# Mutating a helical minibinder against a Flavobacteriales DUF4488 protein

A tryptophan on a β-strand, with an arginine in the neighboring loop, marks this site on a DUF4488 domain-containing protein from Flavobacteriales. The sequence shown may be just one domain of the protein.

Target: MKKTIYFFTILLITLSSCSSDNDSSLNSKILINPPNWIQGKWLLEGGSAVGESGWSFTNNDFIIILANTEMSQRELFESLLNNGGEVSTSDVSTENSYSVTLNSPQGITVIYSFTKVSNTKITWDRISNSIYNKQ

Starting binder, 74 residues: NEEEEEEEEEEEEEVKKVYKGQIPILKEFLEILKVFLKLLKGSGDNSPKLRKRVKDYEAQIKVLEKAIKILEKQ

This is the structural model for those sequences.
């Protein structure tokens, strides 16, 4: 009498590879939506003592330009969030103003506010006499 | 050409005045970078990507501190 132990082949777990579509590149917790009028590159009027200095805005990011380097604020906030930080952002825009608020772990709040001076000039409200020219 | 030299001296003095006027802007960026450096260091993440970002912010802080020091001495 031959008993074939074929039930051990049943212990072969078929790996159902669920394609997990964890696309973290579209992080909805980071709300940075600059209005059309501020989108573009704005450099400090009169040149800068430290190389290029200013701001760049896209439809979903703002970027600090400092000493010829670019520091994406979306990338920064996503990094803090992805490392388990309680990070949130929000923005508010009008036809003449744009403001972005970062709320970070430890209760630190950072606010960036800009005012439209003309079609080609904005100011950074932290320094009320600052002028940045659209490129 | 004394007229050409005088015009160049006036342009240099105007540029220096503009750059000295930027000290408040540089100081505000310096404070912003220090806040972000504190946030990144406090995250508890030791990944290579985070270490590079910390290093980049530290380098930018040094650039700003040096620039402010130079401009304040003029």
């Amino acid at each position: 009498m031959k008993k074939t132990i074929y039930f051990f082949t049943i212990l072969l777990i078929t790996l159902s590879s669920c394609s997990s579509d964890n696309d973290s590149s579209l992080n909805s917790k980071i709300l940075i939506n600059p209005p059309n009028w501020i989108q573009g590159k704005w450099l400090l009027e009169g040149g800068s003592a430290v190389g290029e200095s200013g701001w760049s805005f896209t439809n979903n990011d703002f970027i600090i330009i400092l000493a010829n380097t670019e520091m994406s604020q979306r990338e920064l906030f996503e990094s803090l969030l992805n490392n388990g930080g309680e990070v949130s952002t929000s923005d508010v825009s009008t036809e003449n103003s744009y403001s972005v608020t970062l709320n970070s772990p430890q209760g630190i709040t950072v606010i960036y506010s800009f005012t439209k001076v003309s079609n080609t000039k904005i100011t950074w409200d932290r320094i009320s006499n600052s002028i940045y020219n659209k490129q | 050409n004394e007229e050409e030299e005088e015009e160049e001296e006036e342009e240099e003095e105007e540029v220096k005045k503009v750059y000295k006027g930027q000290i408040p802007i540089l100081k505000e960026f310096l404070e912003i970078l220090k806040v972000f450096l504190k946030l990144l260091k406090g995250s508890g993440d030791n990944s290579p990507k985070l270490r590079k970002r910390v290093k980049d912010y530290e380098a930018q802080i040094k650039v700003l501190e040096k620039a402010i020091k130079i401009l304040e001495k003029q």

The binder's first helix runs past the target's G46–V50 loop, W124 and R126, then reaches a hydrophobic patch around target F77 and L102. Its second helix faces the target from L66 to S79.

All structures and outcomes here come from computation, and none has been checked by experiment. Each candidate puts two mutations into the binder and is compared with the current lead, initially the starting design.

## Q22F and Q60D

This candidate is predicted to weaken binding greatly. In the first helix, binder Q22 hydrogen-bonds to the backbone of target G47 and A49. Phenylalanine lies against the same loop but cannot make those bonds. In the second helix, D60 keeps the hydrogen bond to target T69, so position 22 is the likelier cause.

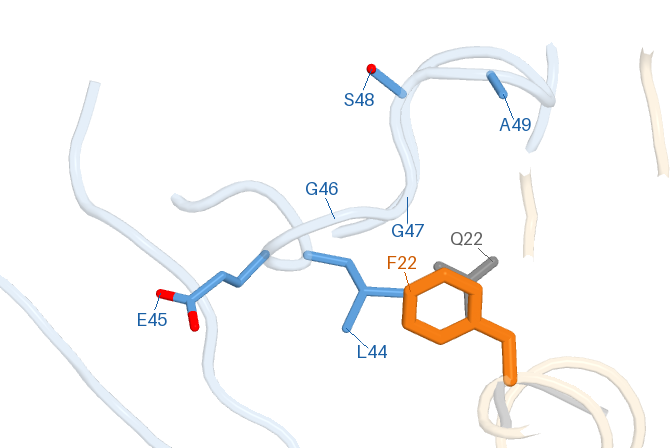
Q22F beside target L44–A49, with the old side chain gray, the new one orange and target residues blue. Throughout, dashed lines are the polar contacts of just the one model drawn; a bond that most other predictions lack is treated as absent in the text.

## R53Y and D56K

Together, these second-helix mutations are computed to be favorable. Binder R53 has a salt bridge to target E75 and a hydrogen bond to S79. Tyrosine hydrogen-bonds to E75 and rests against it, L76 and S79.

Binder D56 has no lasting contact, whereas lysine reaches target T69 and M71 and bonds to the E70 backbone. Broader coverage plausibly explains the gain, and both mutations enter the current lead.

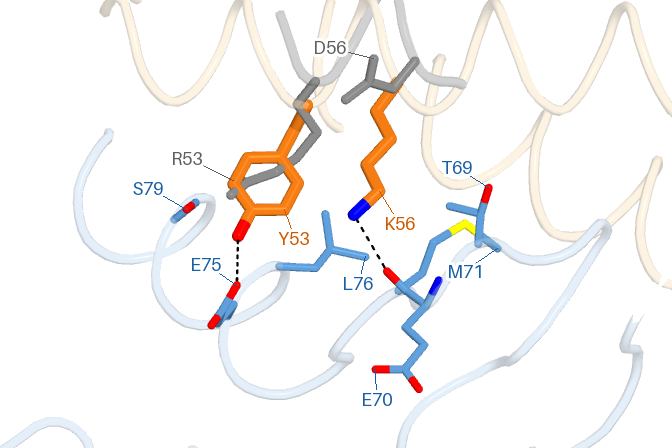
R53Y and D56K with target T69–M71, E75, L76 and S79.

## Q22L and L50H

The pair is computed to be strongly unfavorable. Binder L22 still touches target L44 but, like phenylalanine, loses the bonds to the loop backbone. Binder H50 only grazes target S79 and N83, which leucine contacts well. Both may contribute, but two large setbacks now point toward the Q22 amide.

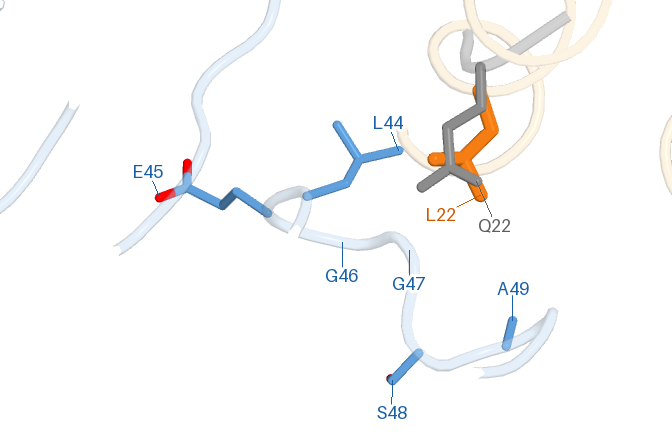
Q22L beside target L44–A49.

## L50I and L64F

Predicted binding is essentially unchanged. Binder I50 shifts from target S79 and N83 to L80, while F64 keeps target L66 and adds V50. Both positions stay hydrophobic, and the current lead stands.

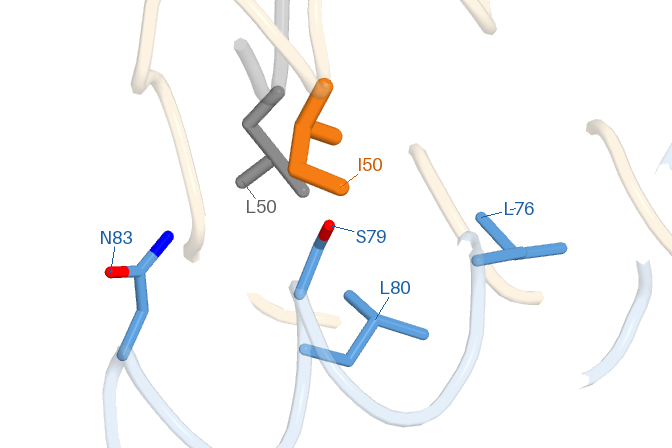
L50I with target L76, S79, L80 and N83.

## Y53F and Q60R

These mutations are computed to be neutral. Binder F53 loses the hydrogen bond to target E75 but covers the same surface, suggesting that the ring matters more than the hydroxyl. Binder R60 keeps the bond to target T69 and adds contact with A67.

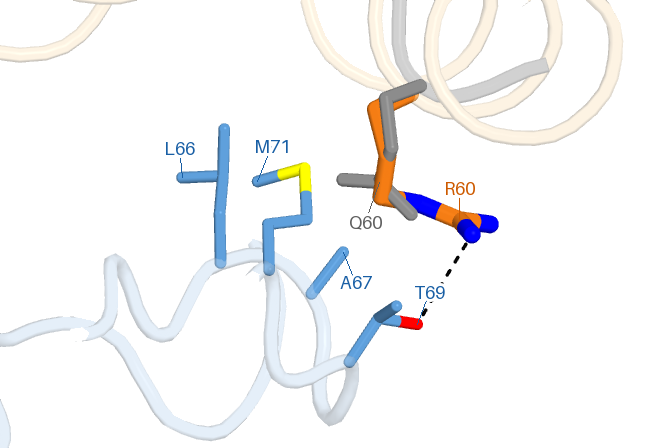
Q60R with target L66, A67, T69 and M71.

## L26I and Y53F

Predicted binding holds steady. In the first helix, binder I26 meets target V50 just as leucine does. Binder F53 again gives up the bond to target E75, further evidence that the hydroxyl is dispensable.

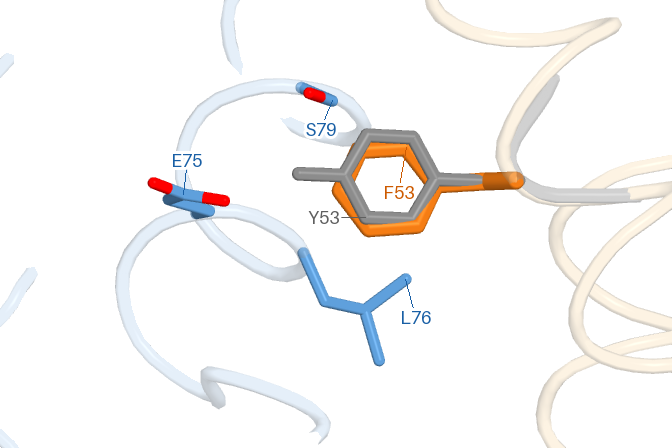
Y53F with target E75, L76 and S79.

## P24K and E28K

A large weakening of binding is predicted for this first-helix pair. Binder E28 forms a salt bridge with target R126, and lysine replaces that attraction with like charges in close proximity. Repulsion is a reasonable explanation. Binder K24 makes fuller contact with target I127 than proline does, though its own effect cannot be separated.

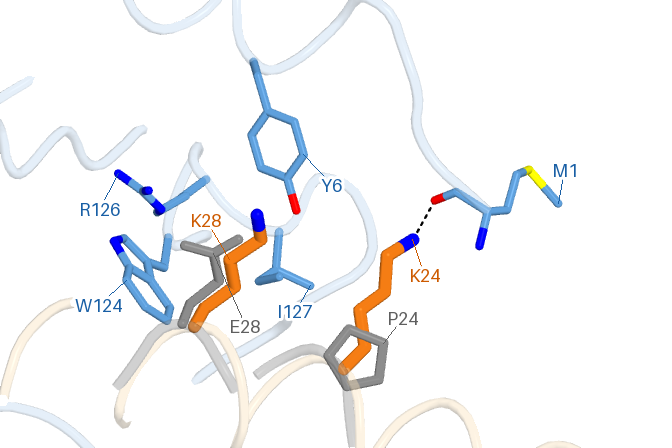
E28K and P24K with target residues including W124, R126 and I127.

## F29L and Q60L

This combination is predicted to strengthen binding. In the first helix, binder L29 keeps target W55 and W124 but loses phenylalanine's contacts with I64 and L66. Binder L60 gives up the hydrogen bond to target T69 and lies across L66, T69 and M71.

The two leucines may fit this largely hydrophobic surface better, although the contacts do not reveal which helps. Both join the current lead.

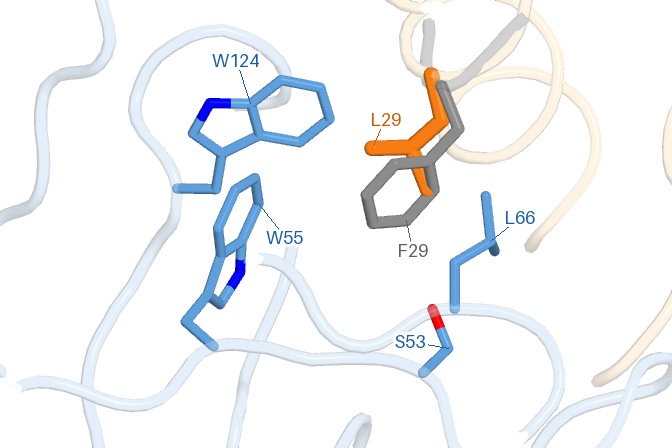
F29L with target S53, W55, L66 and W124, the old binder overlaid on the new pose.

## K49L and L60Q

The computed effect is negligible. In the second helix, binder L49 settles against target E75 and S79, where lysine only brushes S79. Restored Q60 touches target L66 and M71 and bonds to the L66 backbone. Either leucine at 60 is unnecessary or the two mutations offset each other.

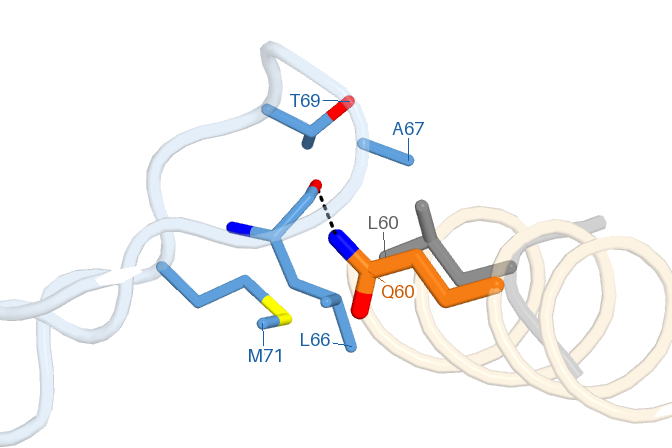
L60Q with target L66, A67, T69 and M71.

## S47H and K52T

This candidate leaves predicted binding about the same. In the loop between the binder's helices, H47 hydrogen-bonds to target N83, which serine hardly reaches. Binder position 52 has no persistent contact before or after. The added bond brings no evident net benefit.

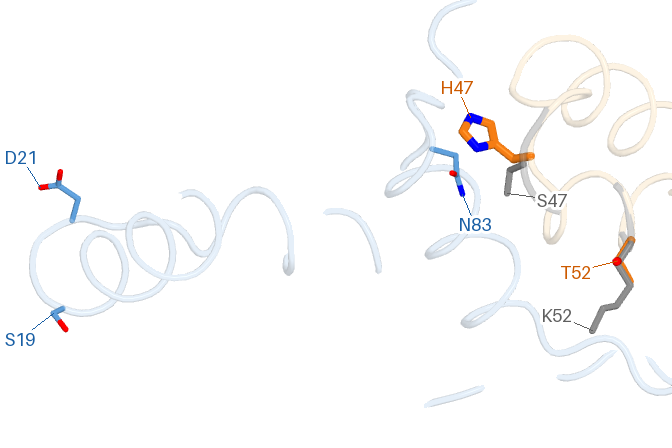
S47H and K52T with target S19, D21 and N83.

## S43Y and K49I

These two are computed to be favorable. Near the end of the first helix, binder S43 only skims target L80, while tyrosine covers L80, G84 and G85. Glycines leave backbone exposed, which can suit a flat ring.

Binder I49 contacts target E75 and S79. Nearby, binder K52 gains a salt bridge to E75, and N46 bonds to the target's N83 backbone. The gain may be spread across this region, and both mutations are carried forward.

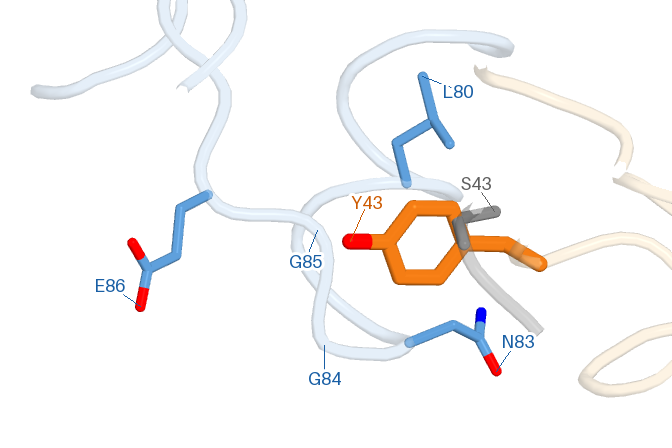
S43Y with target L80 and N83–E86.

## G21I and K69P

No real change in binding is predicted. In the first helix, binder I21 just reaches target N129, where glycine makes no contact. Position 69, in the second helix, stays off the interface. Binder Q22 loses its bond to target G47 but keeps the one to A49, so a partial loss appears tolerable.

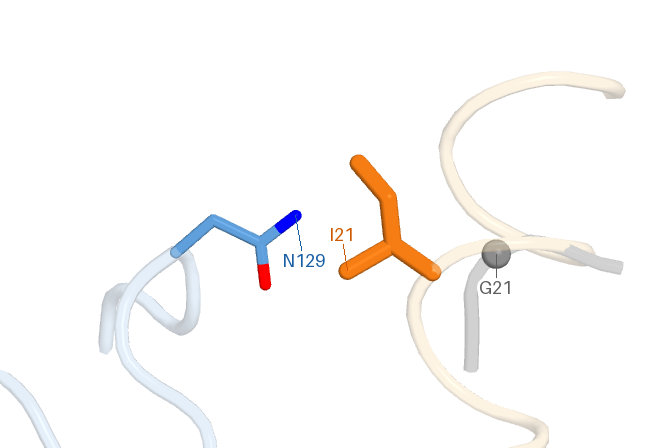
G21I near target N129.

## G21I and A59R

This pairing is also computed to be neutral. Binder I21 again only grazes target N129. Arginine at binder position 59 adds a hydrogen bond to target T69 that alanine cannot make, but may pay for it by immobilizing a flexible side chain.

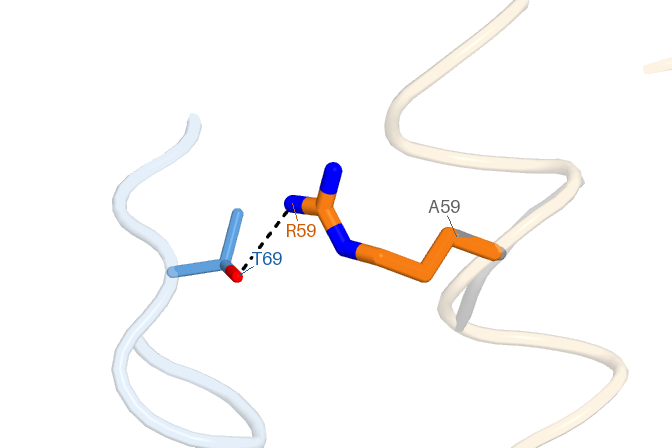
A59R with target T69.

## N1S and F36M

Predicted binding hardly moves. The binder's N-terminal residue makes no lasting contact in either form. In the first helix, M36 retains target F77 and L102 but loses phenylalanine's contact with V110. This patch seems to accept a flexible hydrophobic chain as well as a ring.

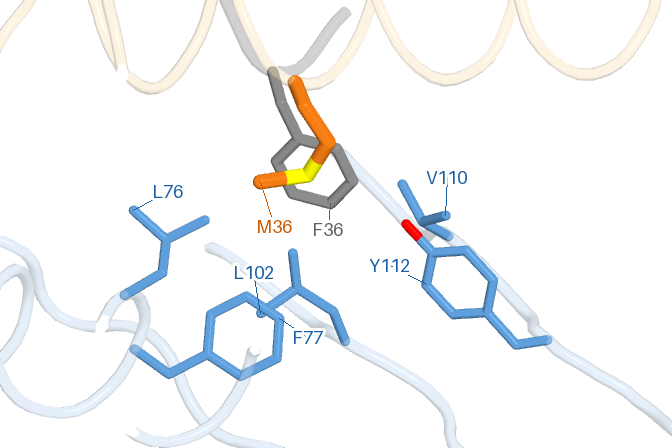
F36M with target L76, F77, L102, V110 and Y112.

## G21I and V63I

The candidate is computed to be on a par with the current lead. Binder I21 remains marginal against target N129. In the second helix, binder I63 keeps target V50 and extends to A67, apparently too small an addition to matter.

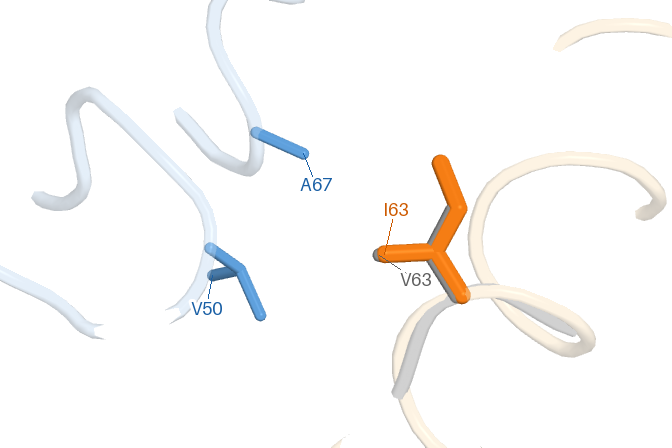
V63I with target V50 and A67.

## L40I and N46V

These mutations have little predicted effect. Binder I40 keeps target L76 but loses L80. Binder V46 cannot reproduce asparagine's bond to the target's N83 backbone and makes only glancing contact there. Neither lost interaction looks essential.

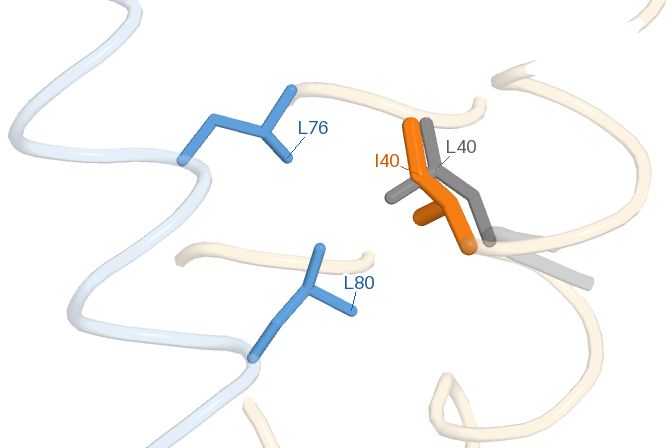
L40I with target L76 and L80.

## E28M and Y43T

The computed outcome is neutral. Binder M28 still lies against target W124 and R126, but without the salt bridge. Compared with E28K, this suggests that avoiding positive charge matters more than keeping negative charge.

Binder T43 touches target L80 and N83 and leaves the glycines, so tyrosine is apparently not the only workable residue here.

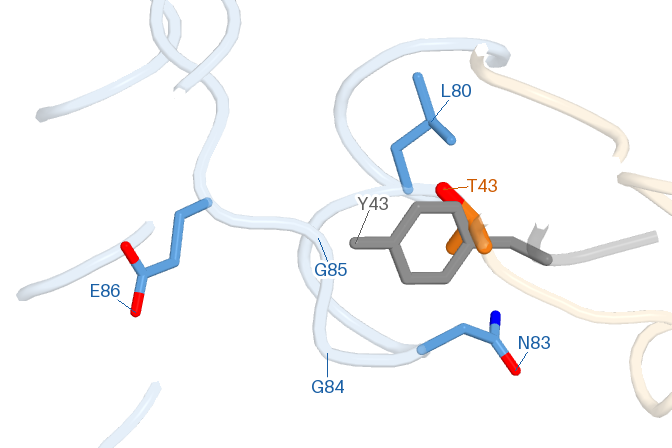
Y43T with target L80 and N83–E86.

## L50V and Y57F

This second-helix pair is predicted to weaken binding. The shorter valine at binder position 50 keeps target S79 and L80 but loses N83, while binder F57 contacts target M71 as tyrosine does. L50I also loses N83 without a net penalty, so the contacts do not fully explain this result. The missing tyrosine hydroxyl could matter too.

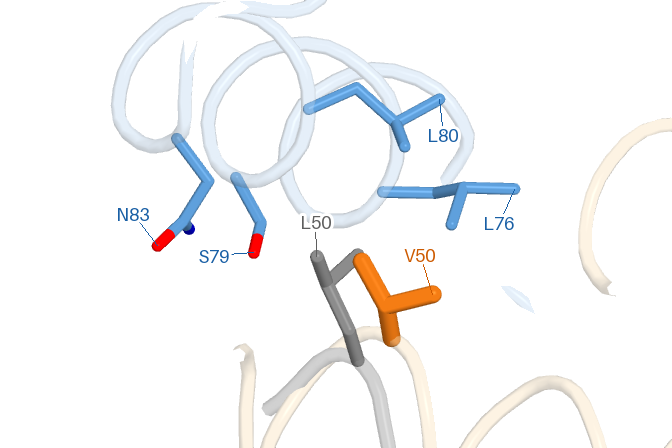
L50V with target L76, S79, L80 and N83.

## I25L and L60I

Swapping these isomers is computed to make little difference. Binder L25 keeps target W124 and I127 and trades S130 for L44. Binder I60 retains leucine's partners and adds target A67. Both sites seem tolerant of either branching pattern, and the current lead stays.

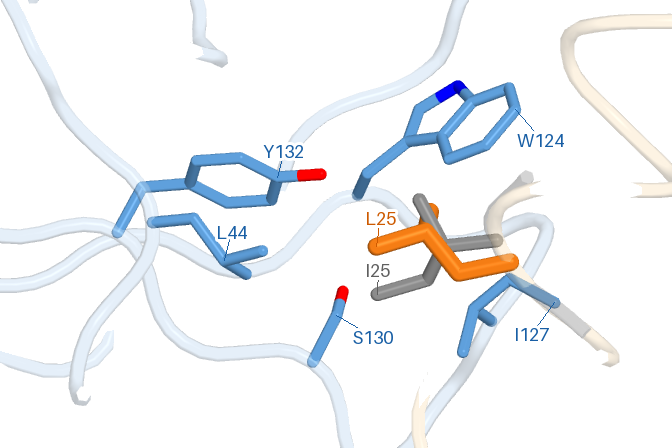
I25L with target L44, W124, I127, S130 and Y132.

## What this target wants

The best design carries F29L, S43Y, K49I, R53Y, D56K and Q60L. It is predicted to bind much more strongly than the starting binder, with a confidently modelled interface.

Final binder: NEEEEEEEEEEEEEVKKVYKGQIPILKELLEILKVFLKLLKGYGDNSPILRKYVKKYEALIKVLEKAIKILEKQ

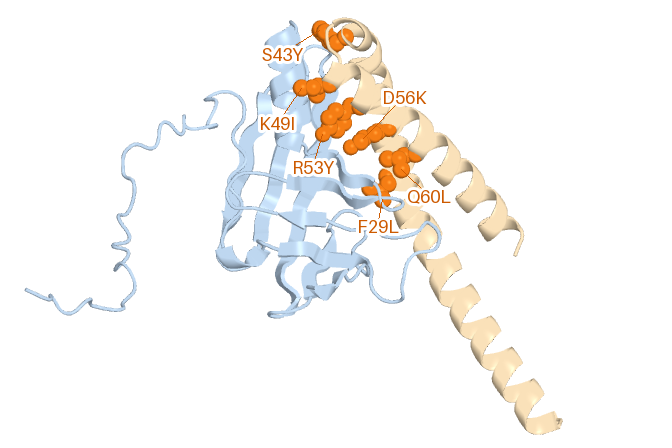
The final complex, with the target pale blue, the binder pale orange and mutated side chains as orange spheres.

Along the binder's first helix, the predictions favor glutamine at 22, bonding to the target's loop backbone. Hydrophobic side chains at 25, 29 and 32 surround target W124, while those at 36 and 40 cover the patch formed by target L76, F77, L80 and L102. Position 28 accepts glutamate or methionine beside target R126, and 43 accepts tyrosine or threonine against target L80.

On the second helix, the predictions favor an aromatic ring at 53 over target E75 and L76, together with lysine at 56 near the E70 backbone. Leucine or isoleucine suits 49, 50 and 60, although 60 also tolerates glutamine or arginine. Y57, against target M71, is safest retained.

The main things to avoid are a hydrophobic replacement for Q22 and a positive charge at 28, with histidine or valine at 50 also suspect. Since every mutation comes paired with another, these assignments remain inferences. Isolated extra contacts at the rim, as at binder positions 21, 47 and 59, offer little predicted gain.